Scientist: How does the starting nanobody sit on its target, a nucleoside 2-deoxyribosyltransferase from a Caldilineaceae bacterium?

The target sequence is MPMQNIAICGSMTFIEQMRALCNELEAKGHRVFLPQDDEFDYQMRNAEAQIARKQKYIDDHLTKIRMSDAVLIANYDKHGVAGYIGPNTLMEMAFAYALGKEIWLLHAPGAQACQVEVLGLQPTVLEGFLQHLPNK

The starting nanobody is QVQLQESGGGLVQAGGSLRLSCAASAAILKNYFIGWYRQAPGKERAAAAAATLSGGNIAADSVKGRFTISRDNAKNTVYLQMNSLKPEDTAVYYCAAFHGRRPGGDYWGQGTQVTVSS

Computed backbone of the complex, before any changes:
């Protein structure tokens, strides 16, 4: 199985699950970028500062995706939504799409506001199993 | 045309450190982020770390906490500091320049060998 460079994308709520995915992918010989934990200013009330901080995170994620062959979307269930995808994750899927990277969606997206957008980005749905990764 | 030049490779004992350099033009450093890849014998080129235009420092999980990138714009050089080296870090290390916010022309160095003995 050829090695691929993979960026894992998903809510930090799923960090433990994403670490497990990383370990499994690395055991198969892949190289993985995990999402970085972010330290927010807990006194943040300045919208301009929040926007500047978001710009840095966007550039960081763009860079990871640009260096990768594929993104793996760790869309576990959250808030009663099957296959949850938040705004940051949707942006990362769009980056991968625009950059011509493979998009691997771990779970089928359930009913949620962005479901059509997610499916319109033409991801490969793995149905929860990493052995369903495309061979190329 | 040579746009990127790596240096600083060599033989180092496990647990040791090494600093690689990637010399680039000022024009490249202005608009491109610099990433480091590595290629072990018989393997594909693997992503290791990158410095972003917004000051981020990105690392693949396998090297996180051990590899860091810094930039010295006065010397037109990006550095990869590699600490706590392991034999599995043995590879040819390449620097690459990618346009930071759009697909486009990529530039690659020739590579520098790093060998970590046990």
């Amino acid at each position: 199985m050829p090695m691929q460079n993979i960026a894992i994308c998903g809510s930090m709520t799923f960090i433990e699950q994403m670490r497990a995915l990383c370990n499994e992918l690395e055991a198969k010989g892949h190289r993985v970028f995990l999402p970085q934990d972010d330290e927010f200013d807990y006194q943040m009330r300045n919208a301009e500062a929040q926007i500047a901080r978001k710009q840095k995170y966007i550039d960081d994620h763009l860079t990871k995706i640009r260096m990768s062959d594929a993104v793996l979307i760790a869309n576990y269930d959250k808030h009663g939504v099957a296959g949850y995808i938040g705004p940051n994750t949707l942006m990362e899927m769009a980056f991968a799409y625009a950059l011509g990277k493979e998009i691997w969606l771990l779970h089928a997206p359930g009913a949620q506001a962005c479901q059509v957008e997610v499916l319109g980005l033409q991801p490969t749905v793995l149905e929860g199993f990493l052995q369903h990764l495309p061979n190329k | 045309q040579v746009q990127l030049q790596e240096s600083g490779g060599g033989l180092v004992q496990a647990g040791g450190s090494l600093r690689l350099s990637c010399a680039a033009s000022a024009a490249i450093l202005k608009n491109y982020f610099i990433g480091w890849y590595r290629q072990a014998p018989g393997k594909e080129r693997a992503a290791a770390a990158a410095a972003t235009l917004s000051g981020g420092n990105i690392a693949a999980d396998s090297v996180k906490g051990r590899f860091t990138i810094s930039r010295d714009n006065a010397k037109n050089t990006v550095y990869l500091q590699m600490n706590s080296l392991k034999p599995e870090d043995t590879a040819v290390y390449y620097c690459a320049a990618f346009h930071g916010r759009r697909p486009g022309g990529d530039y690659w160095g020739q590579g520098t060998q790093v060998t970590v003995s046990s």

Colleague: All structures and outcomes here come from computer prediction, not measurement. Numbering the nanobody sequentially, its framework lies against the target's strands, with backbone hydrogen bonds from Arg45 and Ala47 to target Asn5. The CDR loops cover a helical face, where binder Phe33, Tyr37 and Ala50 gather around target Met67, and CDR3 surrounds target Arg66.

Scientist: What does Asn57→Ser/Ile58→Val/Gly100→Leu do? In CDR2, Asn57 makes a backbone hydrogen bond to target Gln36, and Ile58 lies against target Phe33, Asp60, Thr63 and Lys64. Gly100 in CDR3 only grazes target Leu62.

Colleague: The mutant ranks higher and becomes the parent sequence. Ser57 has no lasting contact and Val58 keeps only Asp60 and Lys64, but Leu100 settles against target Asp59, Leu62 and Thr63. Added nonpolar packing could be the reason, though no single replacement can be credited.

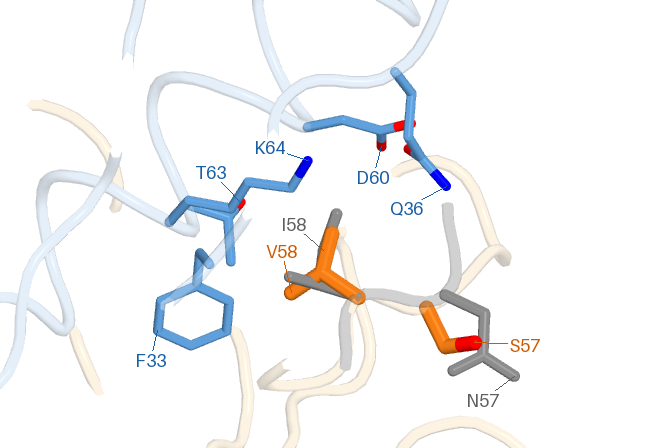
Ile58→Val and Asn57→Ser near target Phe33, Gln36, Asp60, Thr63 and Lys64, with old side chains gray, new ones orange and target residues blue. Throughout, dashed lines are the polar contacts of just the one model drawn; the discussion ignores those that don't recur across predictions.

Scientist: And Phe33→Gly/Val58→Ile/Gly104→Ser? The binder's Phe33, in CDR1, covers target Thr63, Arg66 and Met67. Val58 touches target Asp60 and Lys64, and Gly104 in CDR3 brushes Arg66.

Colleague: That is a predicted loss. Ile58 regains target Phe33 and Thr63, and a few contacts appear elsewhere, but neither Gly33 nor Ser104 holds on to the target. I suspect the missing aromatic ring, although the other replacements may contribute.

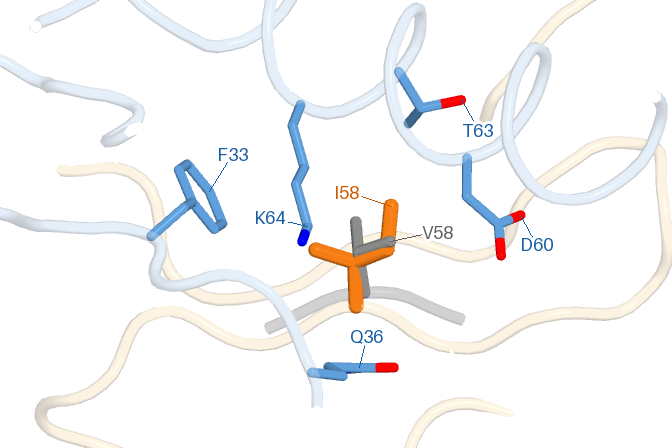
Val58→Ile with target Phe33, Gln36, Asp60, Thr63 and Lys64.

Scientist: Phe98 in CDR3 rests against target Arg66. What happens with Phe98→Glu?

Colleague: It ranks far lower, and no reliable bound arrangement emerges. Glutamate can pair with arginine, but this position may need a nonpolar side chain, and binder Asp106 already offers Arg66 a negative charge.

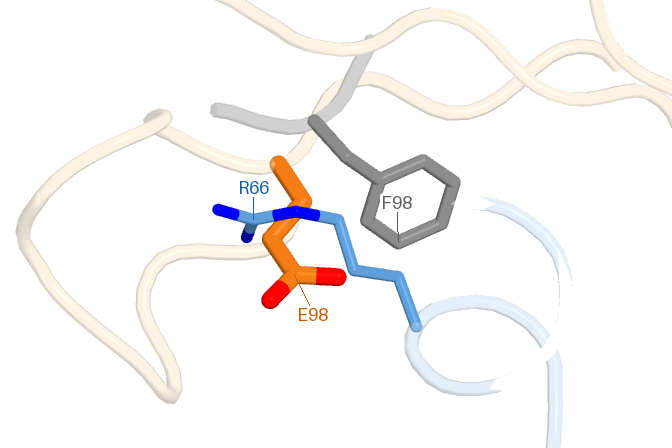
Phe98→Glu beside target Arg66.

Scientist: How about Ala59→Phe in CDR2? The alanine hardly reaches the target's Phe33.

Colleague: It is predicted to be helpful, and Phe59 joins the parent sequence. The ring also makes only glancing contact with target Phe33, so the interface contacts don't explain the gain.

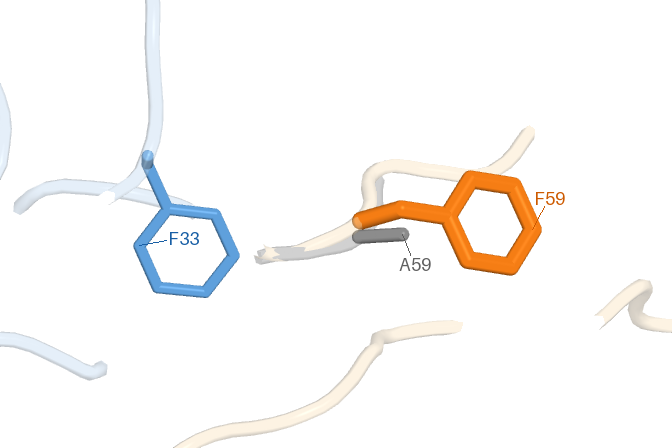
Ala59→Phe near target Phe33.

Scientist: What about Phe98→Trp, exchanging the ring against target Arg66 for a larger one?

Colleague: The predicted loss is large. Trp98 still lies on Arg66, and binder Ala47 picks up target Met67, so no lost contact accounts for it. Perhaps the bulkier ring is hard to accommodate at the base of CDR3.

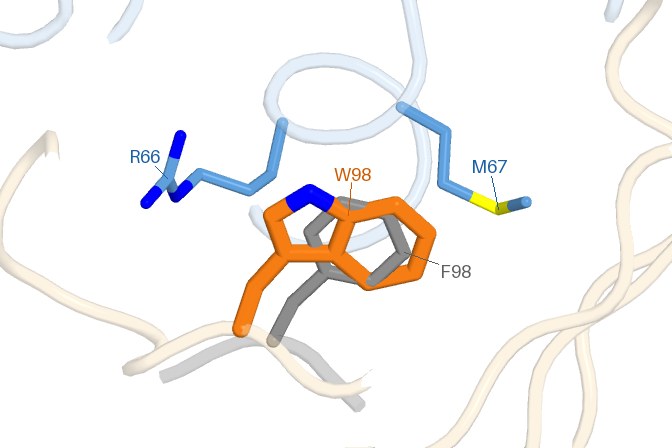
Phe98→Trp with target Arg66 and Met67.

Scientist: Ala50 in CDR2 sits against target Met67. How does Ala50→Leu fare?

Colleague: It is predicted to weaken binding greatly, and the nanobody cannot be placed with confidence. Leucine suits methionine chemically, but with several binder residues already around Met67, there is probably no room.

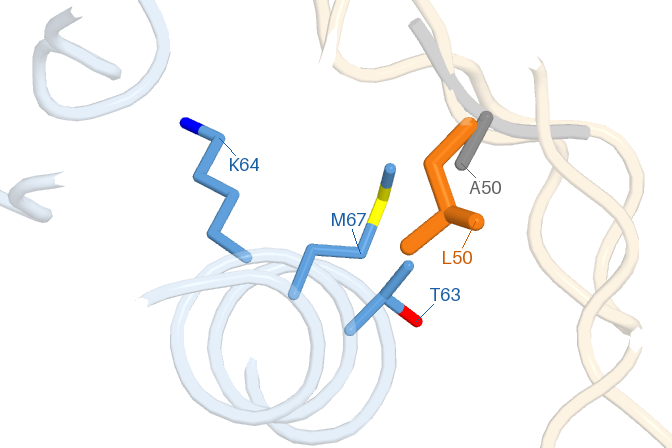
Ala50→Leu, overlaid on the parent's pose, with target Thr63, Lys64 and Met67.

Scientist: And Ala50→Val, a smaller step up from the methyl group touching target Met67?

Colleague: This too ranks far lower, with no dependable pose. Even two extra carbons seem too many, which suggests a very close fit.

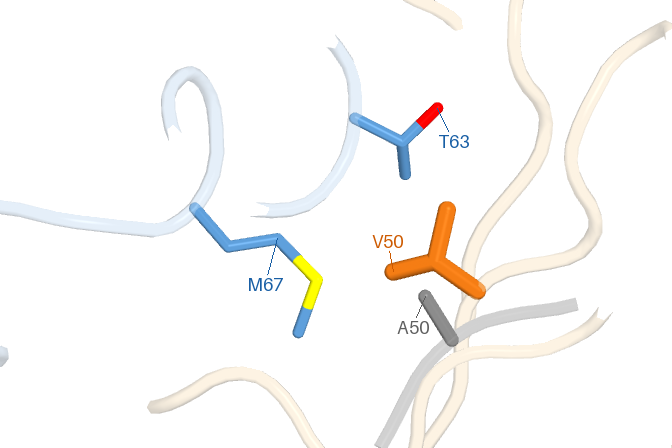
Ala50→Val beside target Thr63 and Met67.

Scientist: What comes of Phe59→Pro, where the binder's ring just skims target Phe33?

Colleague: A large predicted loss, leaving the binding mode uncertain. With so little direct contact at stake, the backbone is a likelier cause. Proline restricts its geometry and removes an amide hydrogen, which could distort the end of CDR2.

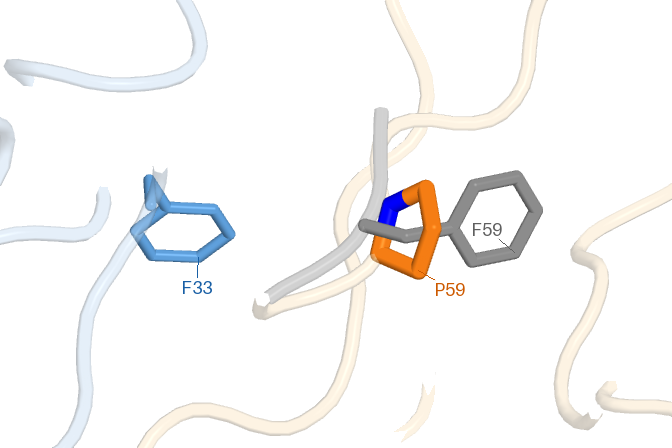
Phe59→Pro near target Phe33.

Scientist: Arg102 in CDR3 hydrogen-bonds through its backbone to target Arg66. What does Arg102→Ser change?

Colleague: It is predicted to be harmless but no improvement, so the parent keeps arginine. Ser102 makes the same backbone bond, and binder Gly104 adds another to Arg66. A main-chain contact can survive a new side chain, which probably explains the tolerance.

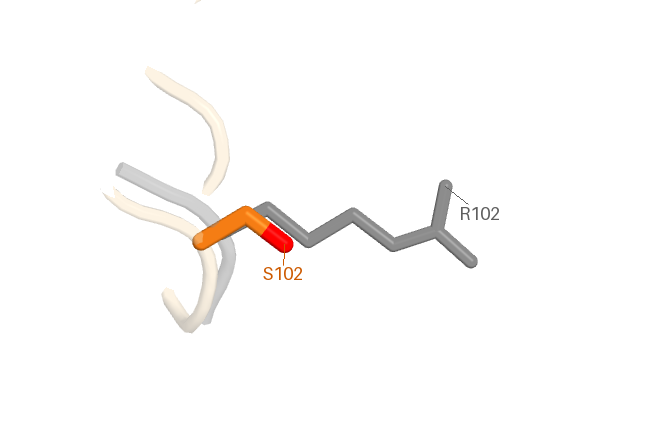
Arg102→Ser, with no target residue close enough to be drawn.

Scientist: And its neighbor, with Arg101→Asp? That arginine forms a salt bridge with target Asp59 in the starting design, but in the parent it merely brushes target Leu62 and Leu99.

Colleague: The mutant ranks lower. Asp101 retains only a faint contact with Leu99. That small difference says little, but a negative charge in the vicinity of target Asp59 could be unfavorable.

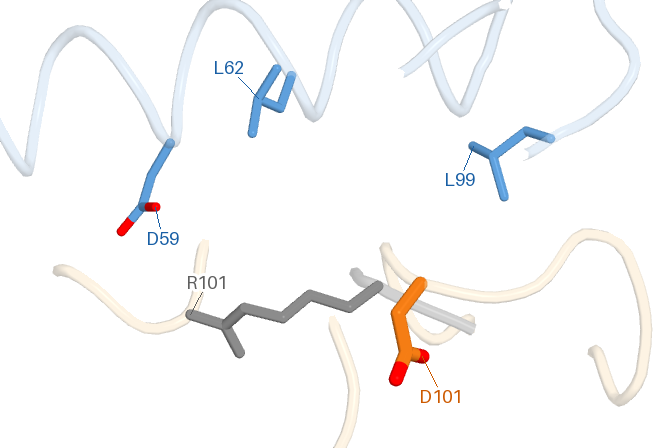
Arg101→Asp with target Asp59, Leu62 and Leu99.

Scientist: How does Ala50→Met/Ser54→Glu/His99→Leu do? Ala50 contacts target Met67, Ser54 in CDR2 lightly touches target Lys56 and Asp60, and His99 in CDR3 makes a backbone hydrogen bond to Arg66.

Colleague: The combination is predicted to be very harmful and yields no trustworthy pose. Crowding by Met50 would fit the leucine and valine results, but the effects of Glu54 and Leu99 in the binder can't be separated from it.

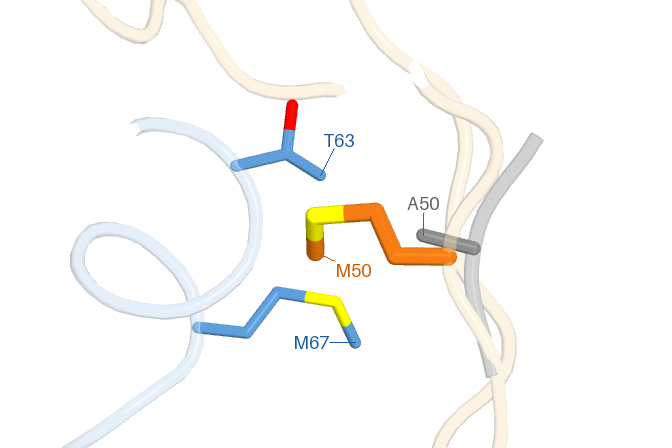
Ala50→Met, overlaid on the parent's pose, with target Thr63 and Met67.

Scientist: What about Phe33→Asn/Ser54→Trp/Leu100→Ser? Binder Phe33 spans target Thr63, Arg66 and Met67, Ser54 grazes Lys56 and Asp60, and Leu100 leans on Leu62 and Thr63.

Colleague: It falls far below the parent in rank. Trp54 lies against target Gln55 and Asp59 and hydrogen-bonds to the latter, while Ser100 bonds to Asp59 and Thr63. However, Asn33 only skims those last two, and binder Tyr37 loses its bond to the Met67 backbone. The new polar contacts, even with some extra packing elsewhere, apparently cannot make up for two lost hydrophobic side chains.

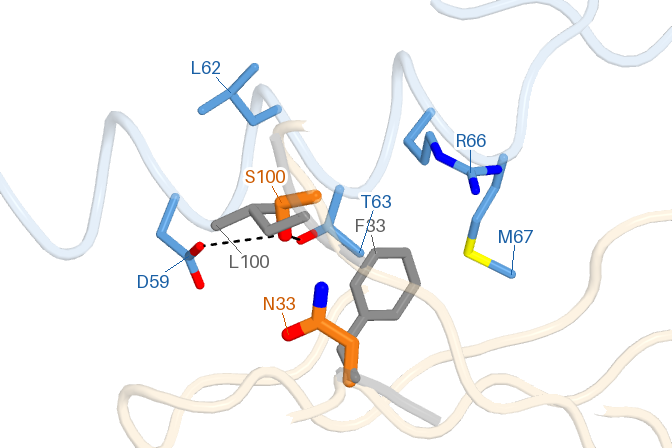
Leu100→Ser and Phe33→Asn with target Asp59, Leu62, Thr63, Arg66 and Met67.

Scientist: And Val58→Glu/Phe59→Ser/Arg101→His? Val58 sits against target Asp60 and Lys64. Phe59 is barely in reach of target Phe33, as is Arg101 of target Leu62 and Leu99.

Colleague: Predicted binding weakens sharply, and no convincing complex forms. Glu58 might be repelled by Asp60 despite the nearby lysine, and Ser59 gives up a ring that helped earlier. Any of the three could contribute.

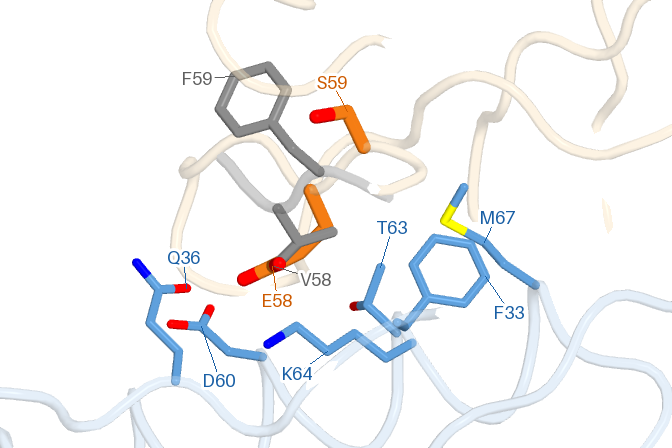
Val58→Glu and Phe59→Ser with target Phe33, Gln36, Asp60, Thr63, Lys64 and Met67.

Scientist: Pro103 in CDR3 makes marginal contact with target Arg66 and Leu99. What is the effect of Pro103→Ala?

Colleague: The ranking is essentially unchanged, and proline stays. Ala103 has the same light contacts, so the loop seems not to depend on proline's rigidity here.

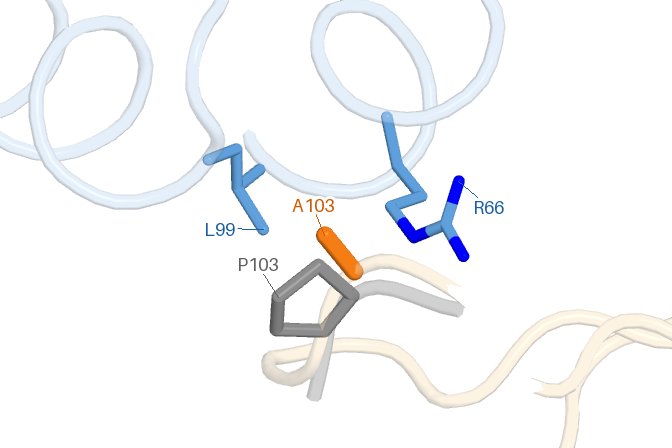
Pro103→Ala near target Arg66 and Leu99.

Scientist: What does Phe33→Leu do by itself, given that the binder's ring covers target Thr63, Arg66 and Met67?

Colleague: It is predicted to be harmful. Leu33 keeps Thr63 and Arg66 but no longer reaches Met67. Being hydrophobic is apparently not enough, and the ring's breadth may be needed to span all three. That also fits the losses in the mutants carrying glycine or asparagine here.

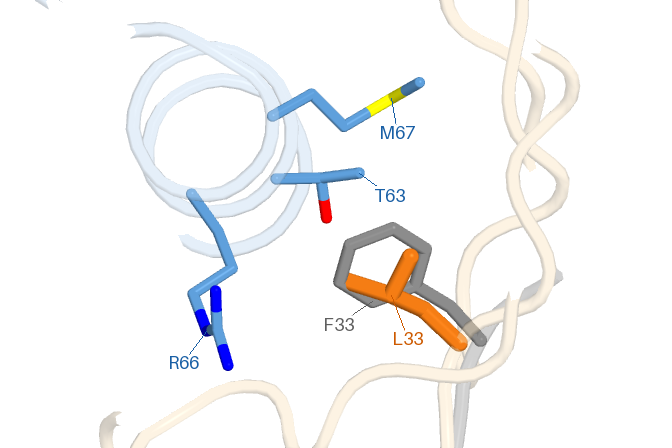
Phe33→Leu with target Thr63, Arg66 and Met67.

Scientist: How does Phe98→Ile turn out, with an aliphatic side chain replacing the ring on target Arg66?

Colleague: It is a predicted gain and is carried forward. Ile98 still rests on Arg66. Binder Ala47 gains contact with target Met67, but it does so with Trp98 too, so that alone is no explanation. Taken with glutamate and tryptophan, the result suggests a preference for a compact, nonpolar side chain.

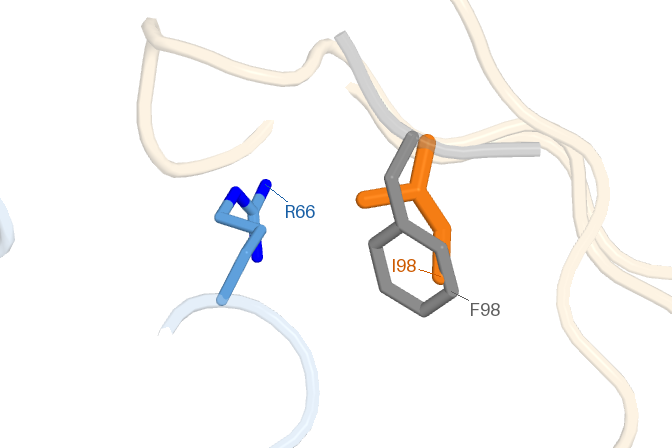
Phe98→Ile beside target Arg66.

Scientist: Which design is best overall?

Colleague: That one, carrying Asn57→Ser/Ile58→Val/Ala59→Phe/Phe98→Ile/Gly100→Leu. It ranks far higher than the starting design, and its interface is predicted with confidence.

Its sequence is QVQLQESGGGLVQAGGSLRLSCAASAAILKNYFIGWYRQAPGKERAAAAAATLSGGSVFADSVKGRFTISRDNAKNTVYLQMNSLKPEDTAVYYCAAIHLRRPGGDYWGQGTQVTVSS

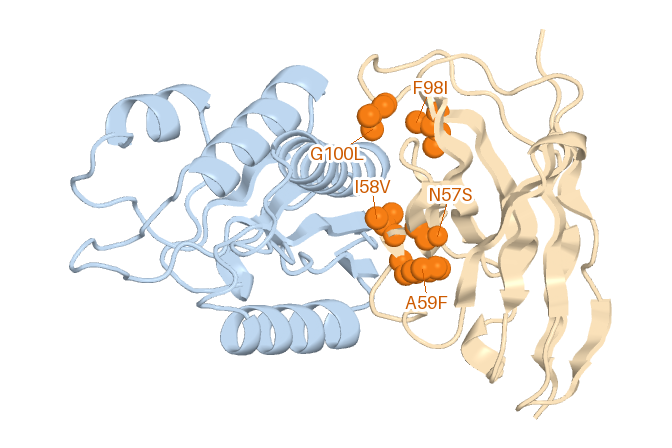
The final complex, with the target pale blue, the binder pale orange and the side chains that differ from the start as orange spheres.

Scientist: So what does this target want from a binder?

Colleague: The predictions favor close, carefully sized packing around target Thr63, Arg66 and Met67. In the binder, that means phenylalanine at 33, a small alanine at 50 and a compact hydrophobe such as isoleucine at 98. Phe59 is favored for reasons the contacts don't reveal, while Ser57, Val58 and Leu100 are supported only as a group.

The best model also holds target Arg66 with backbone hydrogen bonds from binder His99 and Arg102 and a salt bridge from Asp106. Framework Tyr37 bonds to the backbone of target Met67, and Arg45, Ala47 and Asp61 anchor the target's strands, though none of these framework residues is varied. Binder positions 102 and 103 tolerate serine and alanine, respectively.

The predictions argue against enlarging binder residue 50, shrinking 33, or placing tryptophan or glutamate at 98, proline at 59 or aspartate at 101. They also discourage trading hydrophobic coverage of the helical face for extra hydrogen bonds.